Designing a minibinder against a Streptomyces DUF6233 protein

The target was a DUF6233 domain-containing protein from an unclassified Streptomyces, possibly a single domain of the full protein. Its binding site spanned helices, strands and loops, mixing hydrophobic side chains with charged ones. All structures and binding effects described here were computed rather than measured.

Target sequence: MAEISDLDKNRVVEQHLVWQLRQERGRIQELERQEAEDRRRAAVAREENAWRVEPKGTGHRDYAVLHRGGCTLGRRGGLIPRAQAVLALSEDYIRCCKICTPETGLKGNQ

Starting binder, 66 residues: QSAEELFETFSYKAGALLMAGRFDEAEALVDEYEELLKDDPDFRFLLRIQRDIIRRAREQKRRAAQ

Modelled complex:
């Protein structure tokens, strides 16, 4: 009945540890996937709660167009929070995008 | 770090300063980012707009205090 050697015992332990490592690697991969999804969701939410100012004009940058943060027409614009977007509406050189109508999201709290 | 990312960082910091009424600090932040973005004419223009916005906010606060 002493058929299981110390070598065999340690090989069984090794097999169990390899199995545990694989389980943990799977858990890590799932957590990494979840964190990436959380980052994507946060980025979308940030854009949806912000506005974008797109510089316009030939070479001299004569005016800028205000867009909703998610508006694809303003892709080269800079992202700004609501407080600055509200103030921007008072500037003569700011124009509102006619497609995304950014001012409708700003008028409710004037 | 891209010009868009730098400007986004600037705009949220400046927004917080504006909400707190810290207008001198907000203008100093514009000065800092004008140097960081000096080689990008689009974002240089956007920073000039931001300075105008900060000055308008300061004036609105001053009039509301009268």
């Amino acid at each position: 009945m002493a058929e299981i050697s110390d070598l065999d015992k340690n090989r069984v332990v090794e097999q169990h540890l390899v199995w545990q490592l694989r389980q943990e690697r799977g858990r890590i991969q799932e957590l990494e996937r979840q964190e990436a999804e959380d980052r994507r969701r946060a980025a979308v939410a940030r854009e949806e709660n912000a506005w974008r100012v797109e510089p316009k004009g030939t070479g001299h940058r004569d005016y800028a167009v205000l867009h909703r943060g998610g508006c694809t027409l303003g892709r080269r614009g800079g992202l700004i929070p609501r407080a600055q977007a509200v103030l921007a509406l008072s500037e003569d050189y700011i124009r509102c995008c006619k497609i995304c109508t950014p001012e409708t999201g700003l008028k409710g709290n004037q | 770090q891209s010009a868009e990312e730098l400007f986004e960082t600037f705009s949220y910091k400046a927004g917080a300063l504006l909400m707190a009424g810290r207008f001198d600090e907000a203008e100093a932040l514009v000065d800092e980012y004008e140097e960081l973005l000096k080689d990008d004419p689009d974002f240089r223009f956007l920073l000039r707009i931001q300075r105008d916005i900060i000055r308008r906010a300061r004036e609105q606060k001053r009039r509301a205090a009268q």

The binder's first helix lay along the target's Gly78–Pro81 segment, near Arg46 and Arg52. Its third helix ran from the target's Pro55 and Tyr63 to Gln84, Leu87, Glu91 and Tyr93. Each round made swaps in the parent, the best design up to that point.

Round 1. D42A/Q60D, both in the third helix, was predicted to bind more weakly, and the parent stayed. Binder Asp42 had rested on target Pro55 and formed a salt bridge with Arg61. Alanine kept only the proline contact, and binder Phe45 shifted from Arg61 to Asp62. Position 60 merely grazed target Leu87 with either side chain. The lost salt bridge was a plausible cause, but neither swap was tested alone.

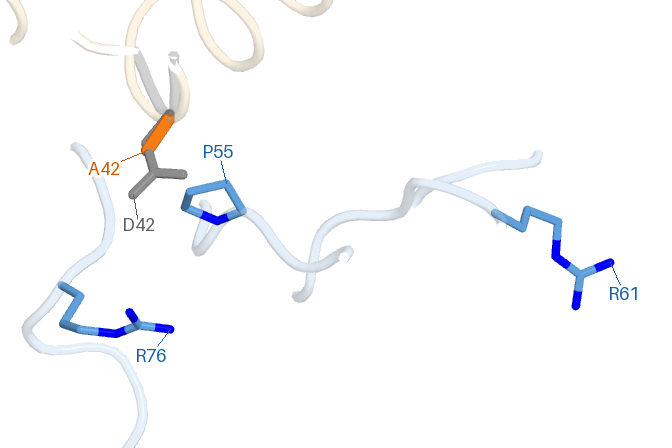
D42A near target Pro55, Arg61 and Arg76, with the old side chain in gray, the new one in orange and the target's residues in blue. Dashes in these pictures mark polar contacts in a single prediction; a bond that most other predictions lack is treated as absent in the text.

Round 2. F43L/R56K, also in the third helix, came out far behind in the prediction and was dropped. In the parent, binder Phe43 had just brushed target Gly78, while Arg56 lay against Ser90 and paired with Glu91. The variant could not be placed reliably on the target, so its contacts could not show whether the lost ring or the shorter basic side chain mattered more.

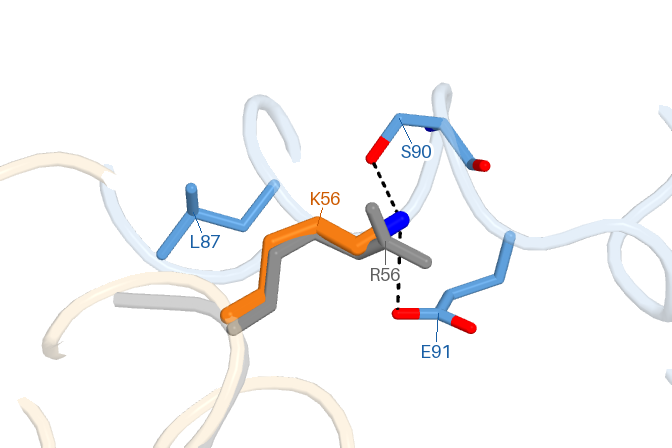
R56K beside target Leu87, Ser90 and Glu91.

Round 3. E4R, near the start of the first helix, was predicted to boost binding and became the parent. Binder Glu4 had formed a salt bridge with target Arg52. Arginine put a like charge near that residue, but hydrogen-bonded to the backbone of Arg75. Meanwhile binder Glu8, one turn along, took over the pairing with Arg52, settled against Gly78 and gained a hydrogen bond to the Leu79 backbone. These new contacts apparently outweighed the repulsion.

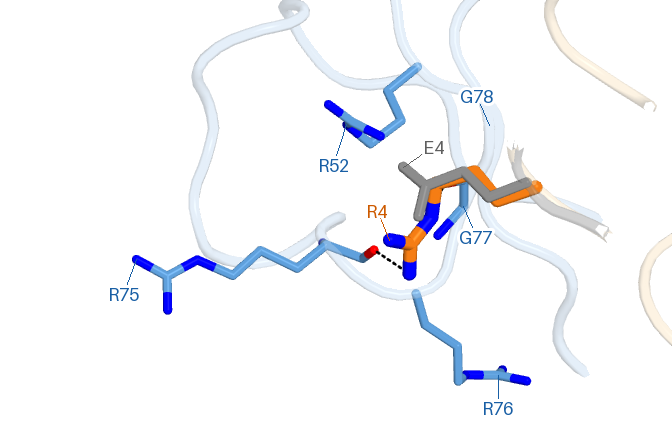
E4R with target Arg52 and the Arg75–Gly78 segment.

Round 4. R56K on its own left predicted binding about the same and was not adopted. Binder Lys56 preserved the salt bridge with target Glu91, hydrogen-bonded to Ser90 and leaned on Leu87 and Glu91. Either long, positive side chain seemed to suit this acidic neighbor. That cast suspicion on F43L in round 2, although the parent had since changed.

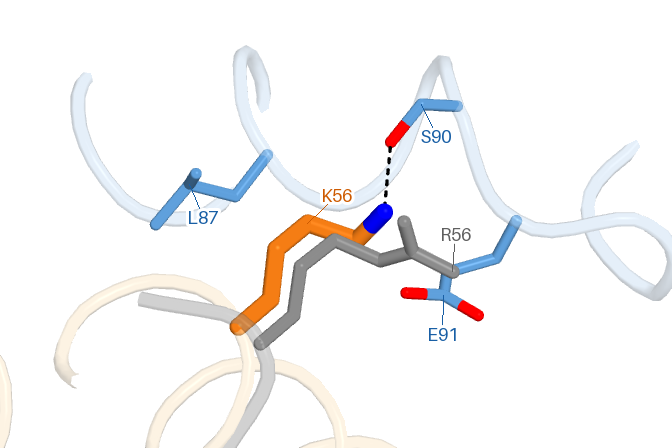
R56K with target Leu87, Ser90 and Glu91.

Round 5. With E8L, in the first helix, the modelled interface deteriorated, so the glutamate was retained. Binder Glu8 had formed salt bridges with target Arg46 and Arg52, hydrogen-bonded to the Leu79 backbone and lain against Gly78 and Leu79. Leucine only nestled against Arg46 and Leu79. Hydrophobic contact was apparently a poor substitute for a carboxylate that could satisfy both the arginines and the backbone.

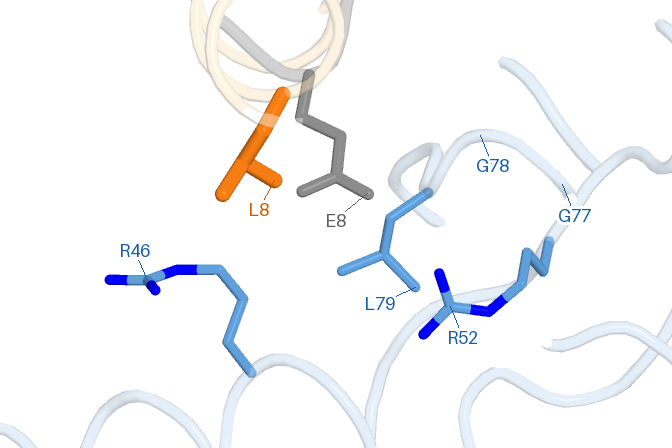
E8L among target Arg46, Arg52, Gly78 and Leu79.

Round 6. S11Q/F43W, in the first and third helices, was much less likely to bind, by the model, and was discarded. Binder Ser11 had sat against target Ile80, hydrogen-bonding to the Leu79 backbone and, through its own backbone, to Gln84. Binder Phe43 had rested on Gly77. No dependable binding arrangement emerged for the variant. Both swaps added bulk close to the target's main chain, so crowding at either position was possible.

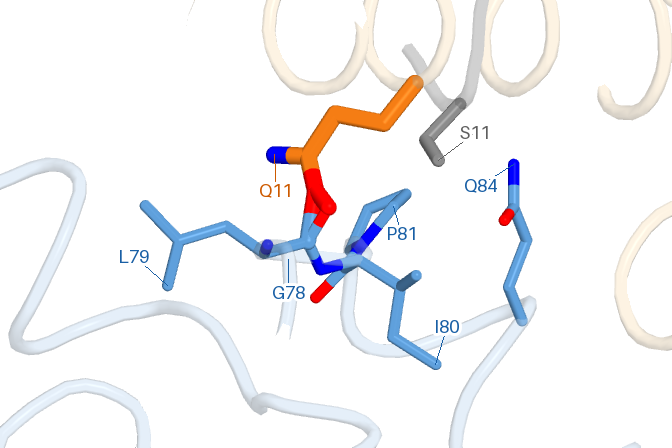
S11Q beside target Leu79, Ile80, Pro81 and Gln84.

Round 7. Q50E, in the third helix, made no appreciable difference in the prediction, and the parent stood. Binder position 50 hydrogen-bonded to target Gln84 before and after. Glutamate and glutamine have similar reach and can both accept a hydrogen bond, which probably made them interchangeable here.

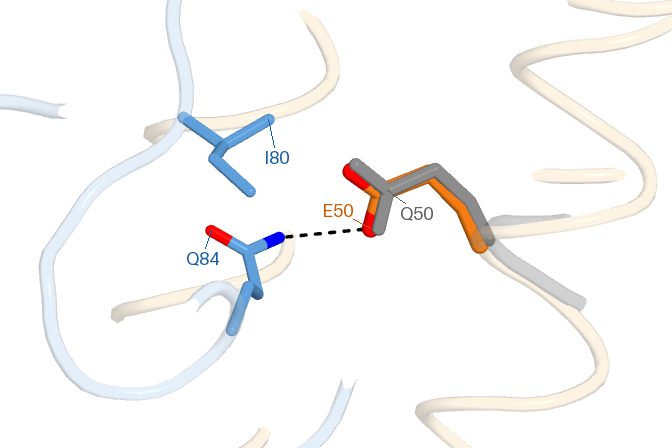
Q50E near target Ile80 and Gln84.

Round 8. Y12F/I53L, in the first and third helices, was predicted to bind more tightly, and both swaps were carried forward. Binder Tyr12 had touched target Pro81, whereas phenylalanine, lacking the hydroxyl, also reached Arg46 and Leu79. Binder Ile53 had contacted Leu87 and Ala88, and leucine, which branches farther from the backbone, added Gln84 and Glu91. Binder Leu18 also came to rest on Gln84. A closer nonpolar fit was the likely explanation, but the credit could not be divided between the swaps.

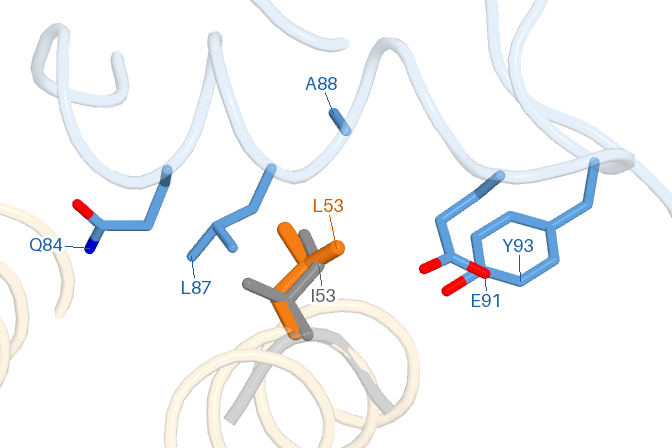
I53L among target Gln84, Leu87, Ala88, Glu91 and Tyr93.

Round 9. R56K, now in the new parent, came out level in the prediction, and arginine stayed. Binder Lys56 again held the salt bridge with target Glu91 and added contact with Leu87, while binder Leu53 lost touch with Glu91. As in round 4, the exact shape of the basic side chain seemed to matter little.

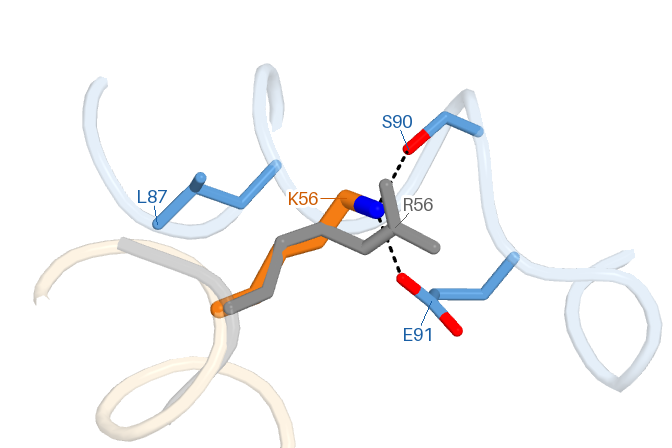
R56K next to target Leu87, Ser90 and Glu91.

Round 10. L36K, in the second helix, left the modelled interface about as good as before and was not kept. Neither leucine nor lysine at this binder position made a lasting contact with the target, which probably explained the tolerance. The hydrogen bond from binder Gln50 to target Gln84 disappeared without evident cost.

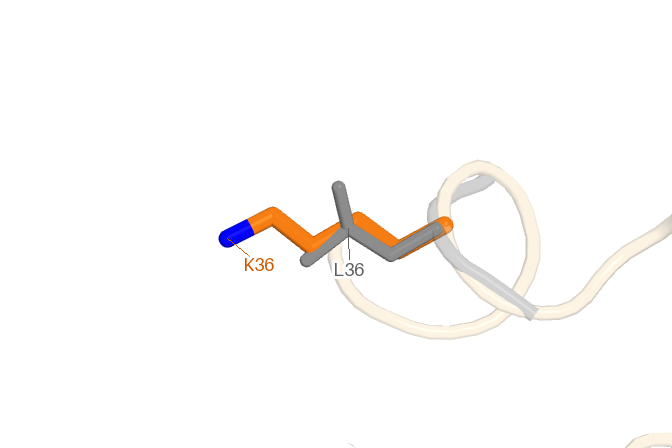
L36K, with no target residue close enough to be drawn.

Round 11. S11A, in the first helix, was predicted neither to boost nor to diminish binding, so serine remained. Binder Ala11 gave up the hydrogen bond to the target's Leu79 backbone, but still touched Ile80 and bonded to Gln84 through its own backbone. Binder Phe12 gained contact with Ile80, and the Gln50 hydrogen bond lapsed again. Together with round 6, this suggested that small size might matter more at position 11 than the hydroxyl.

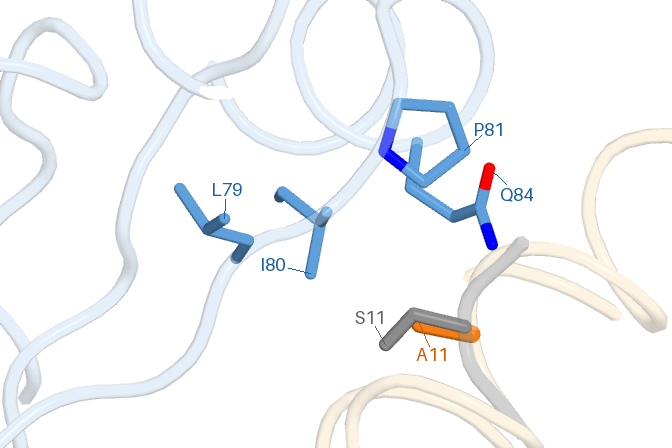
S11A against target Leu79, Ile80, Pro81 and Gln84.

Round 12. R4W was predicted to bind far more weakly and was set aside. In this parent, binder Arg4 simply lay near the like charge of target Arg52. Tryptophan removed that repulsion and spread over Arg76, Gly77 and Gly78. However, binder Glu8 lost its salt bridge with Arg52 and its contact with Gly78, and binder Phe7 drew away from Val53. The rigid ring seemed to win its own contacts at the expense of more valuable ones along the first helix.

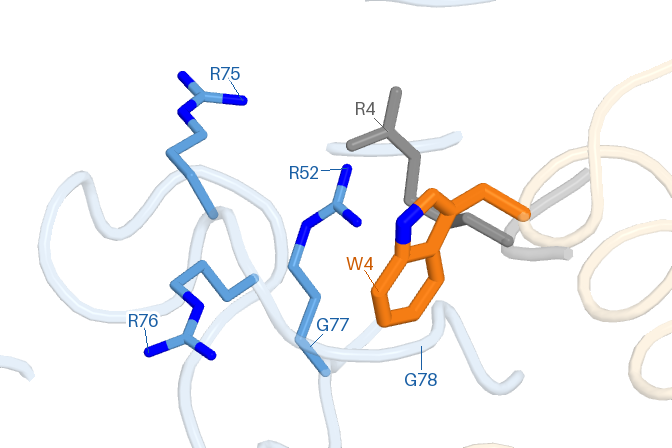
W4 in place of binder Arg4 (R4W), with target Arg52 and the Arg75–Gly78 segment.

Round 13. L18D/I49V, in the first and third helices, came out behind in the prediction, leaving the parent in place. Binder Leu18 had leaned on target Gln84, but aspartate found no steady partner. Binder Val49 still touched Tyr93, as isoleucine had. Elsewhere, binder Met19 lost Ala83 and Ala57 lost Leu87, although Phe12 gained Ile80. Shortening and charging position 18 may have loosened this edge of the interface, but the smaller valine could also have contributed.

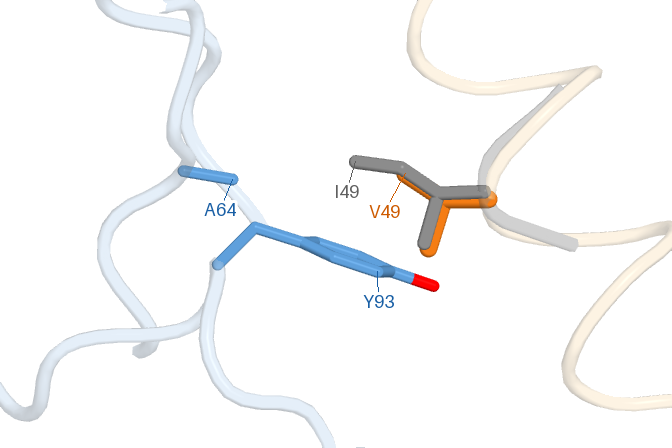
I49V near target Ala64 and Tyr93.

Round 14. F45H/Q50Y, both in the third helix, was predicted to diminish binding sharply and went no further. Binder Phe45 had fitted against target Pro55, Arg61, Asp62 and Tyr63, while Gln50 hydrogen-bonded to Gln84. The variant's position on the target was uncertain. Since that hydrogen bond had vanished harmlessly before, the likelier causes were the smaller, more polar ring at 45, the added bulk at 50, or both.

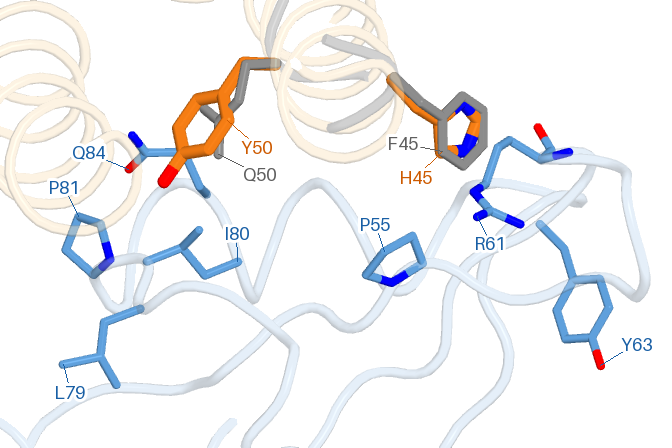
F45H/Q50Y laid onto the parent's pose, with target Pro55, Arg61, Tyr63, Ile80 and Gln84.

Round 15. F7L/F12E, both in the first helix, was far less likely to bind, by the model, and the parent was kept. Binder Phe7 had covered target Val53, Gly78 and Ile80, and Phe12 had covered Arg46, Leu79 and Pro81. No trustworthy complex was obtained for the variant. Losing both rings probably stripped much of the helix's hydrophobic grip, with any attraction between glutamate and Arg46 failing to compensate. The separate effects remained unknown.

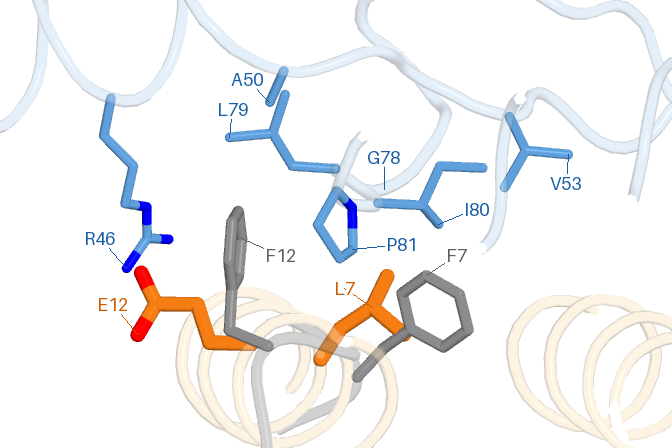
F7L/F12E laid onto the parent's pose, with target Arg46, Val53 and the Gly78–Pro81 segment.

Round 16. With G15S, in the first helix, predicted binding was essentially unchanged, and the swap was not retained. Binder Gly15 had only skimmed target Pro81 and Gln84, whereas serine rested on Pro81. Binder Phe12 lost Leu79, Met19 lost Ala83 and Gln50 lost its hydrogen bond. There appeared to be room for a small side chain, but no net benefit.

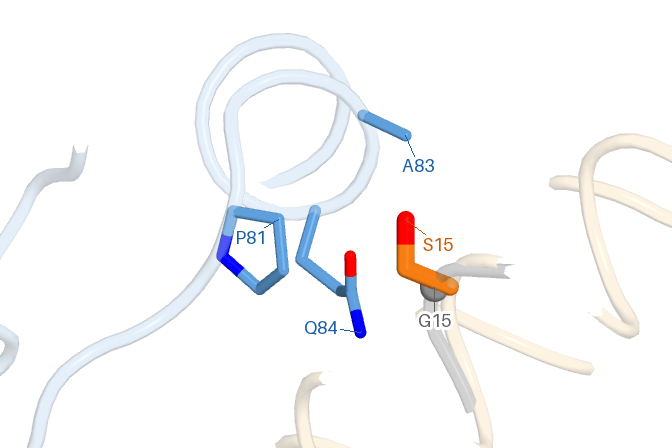
G15S near target Pro81, Ala83 and Gln84.

The best design overall was the parent from round 8, carrying E4R/Y12F/I53L. It came out far ahead of the starting binder in the prediction, and its interface was modelled with confidence.

Final sequence: QSARELFETFSFKAGALLMAGRFDEAEALVDEYEELLKDDPDFRFLLRIQRDLIRRAREQKRRAAQ

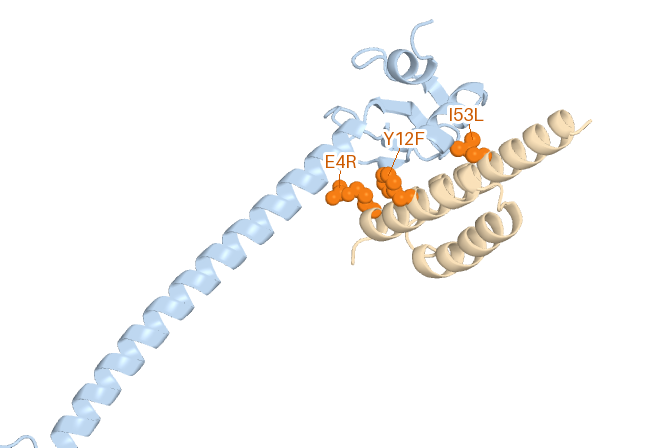
The whole final complex, with the target in pale blue, the binder in pale orange and the side chains that differ from the start as orange spheres.

On the binder's first helix, the predictions favored phenylalanines at 7 and 12 over the target's Gly78–Pro81 segment, and glutamate at 8 to engage Arg52 and the Leu79 backbone. Arginine was preferred at 4, apparently because it left Glu8 well placed. Serine or alanine suited position 11, and Leu18 lay against target Gln84.

On the third helix, the favored design set Asp42 and Leu46 against target Pro55, Phe43 against Gly77, Phe45 between Pro55 and Tyr63, Ile49 against Tyr93 and Leu53 against Leu87 and Ala88. Arginine or lysine served at 56, opposite target Glu91, and glutamine or glutamate at 50.

The clearest swaps to avoid, by the model, were tryptophan at 4 and leucine at 8. With less certainty, because these swaps came in pairs, the predictions also argued against replacing the binder's interface phenylalanines, adding bulk at 11 or 50, removing the acid at 42 and placing one at 18.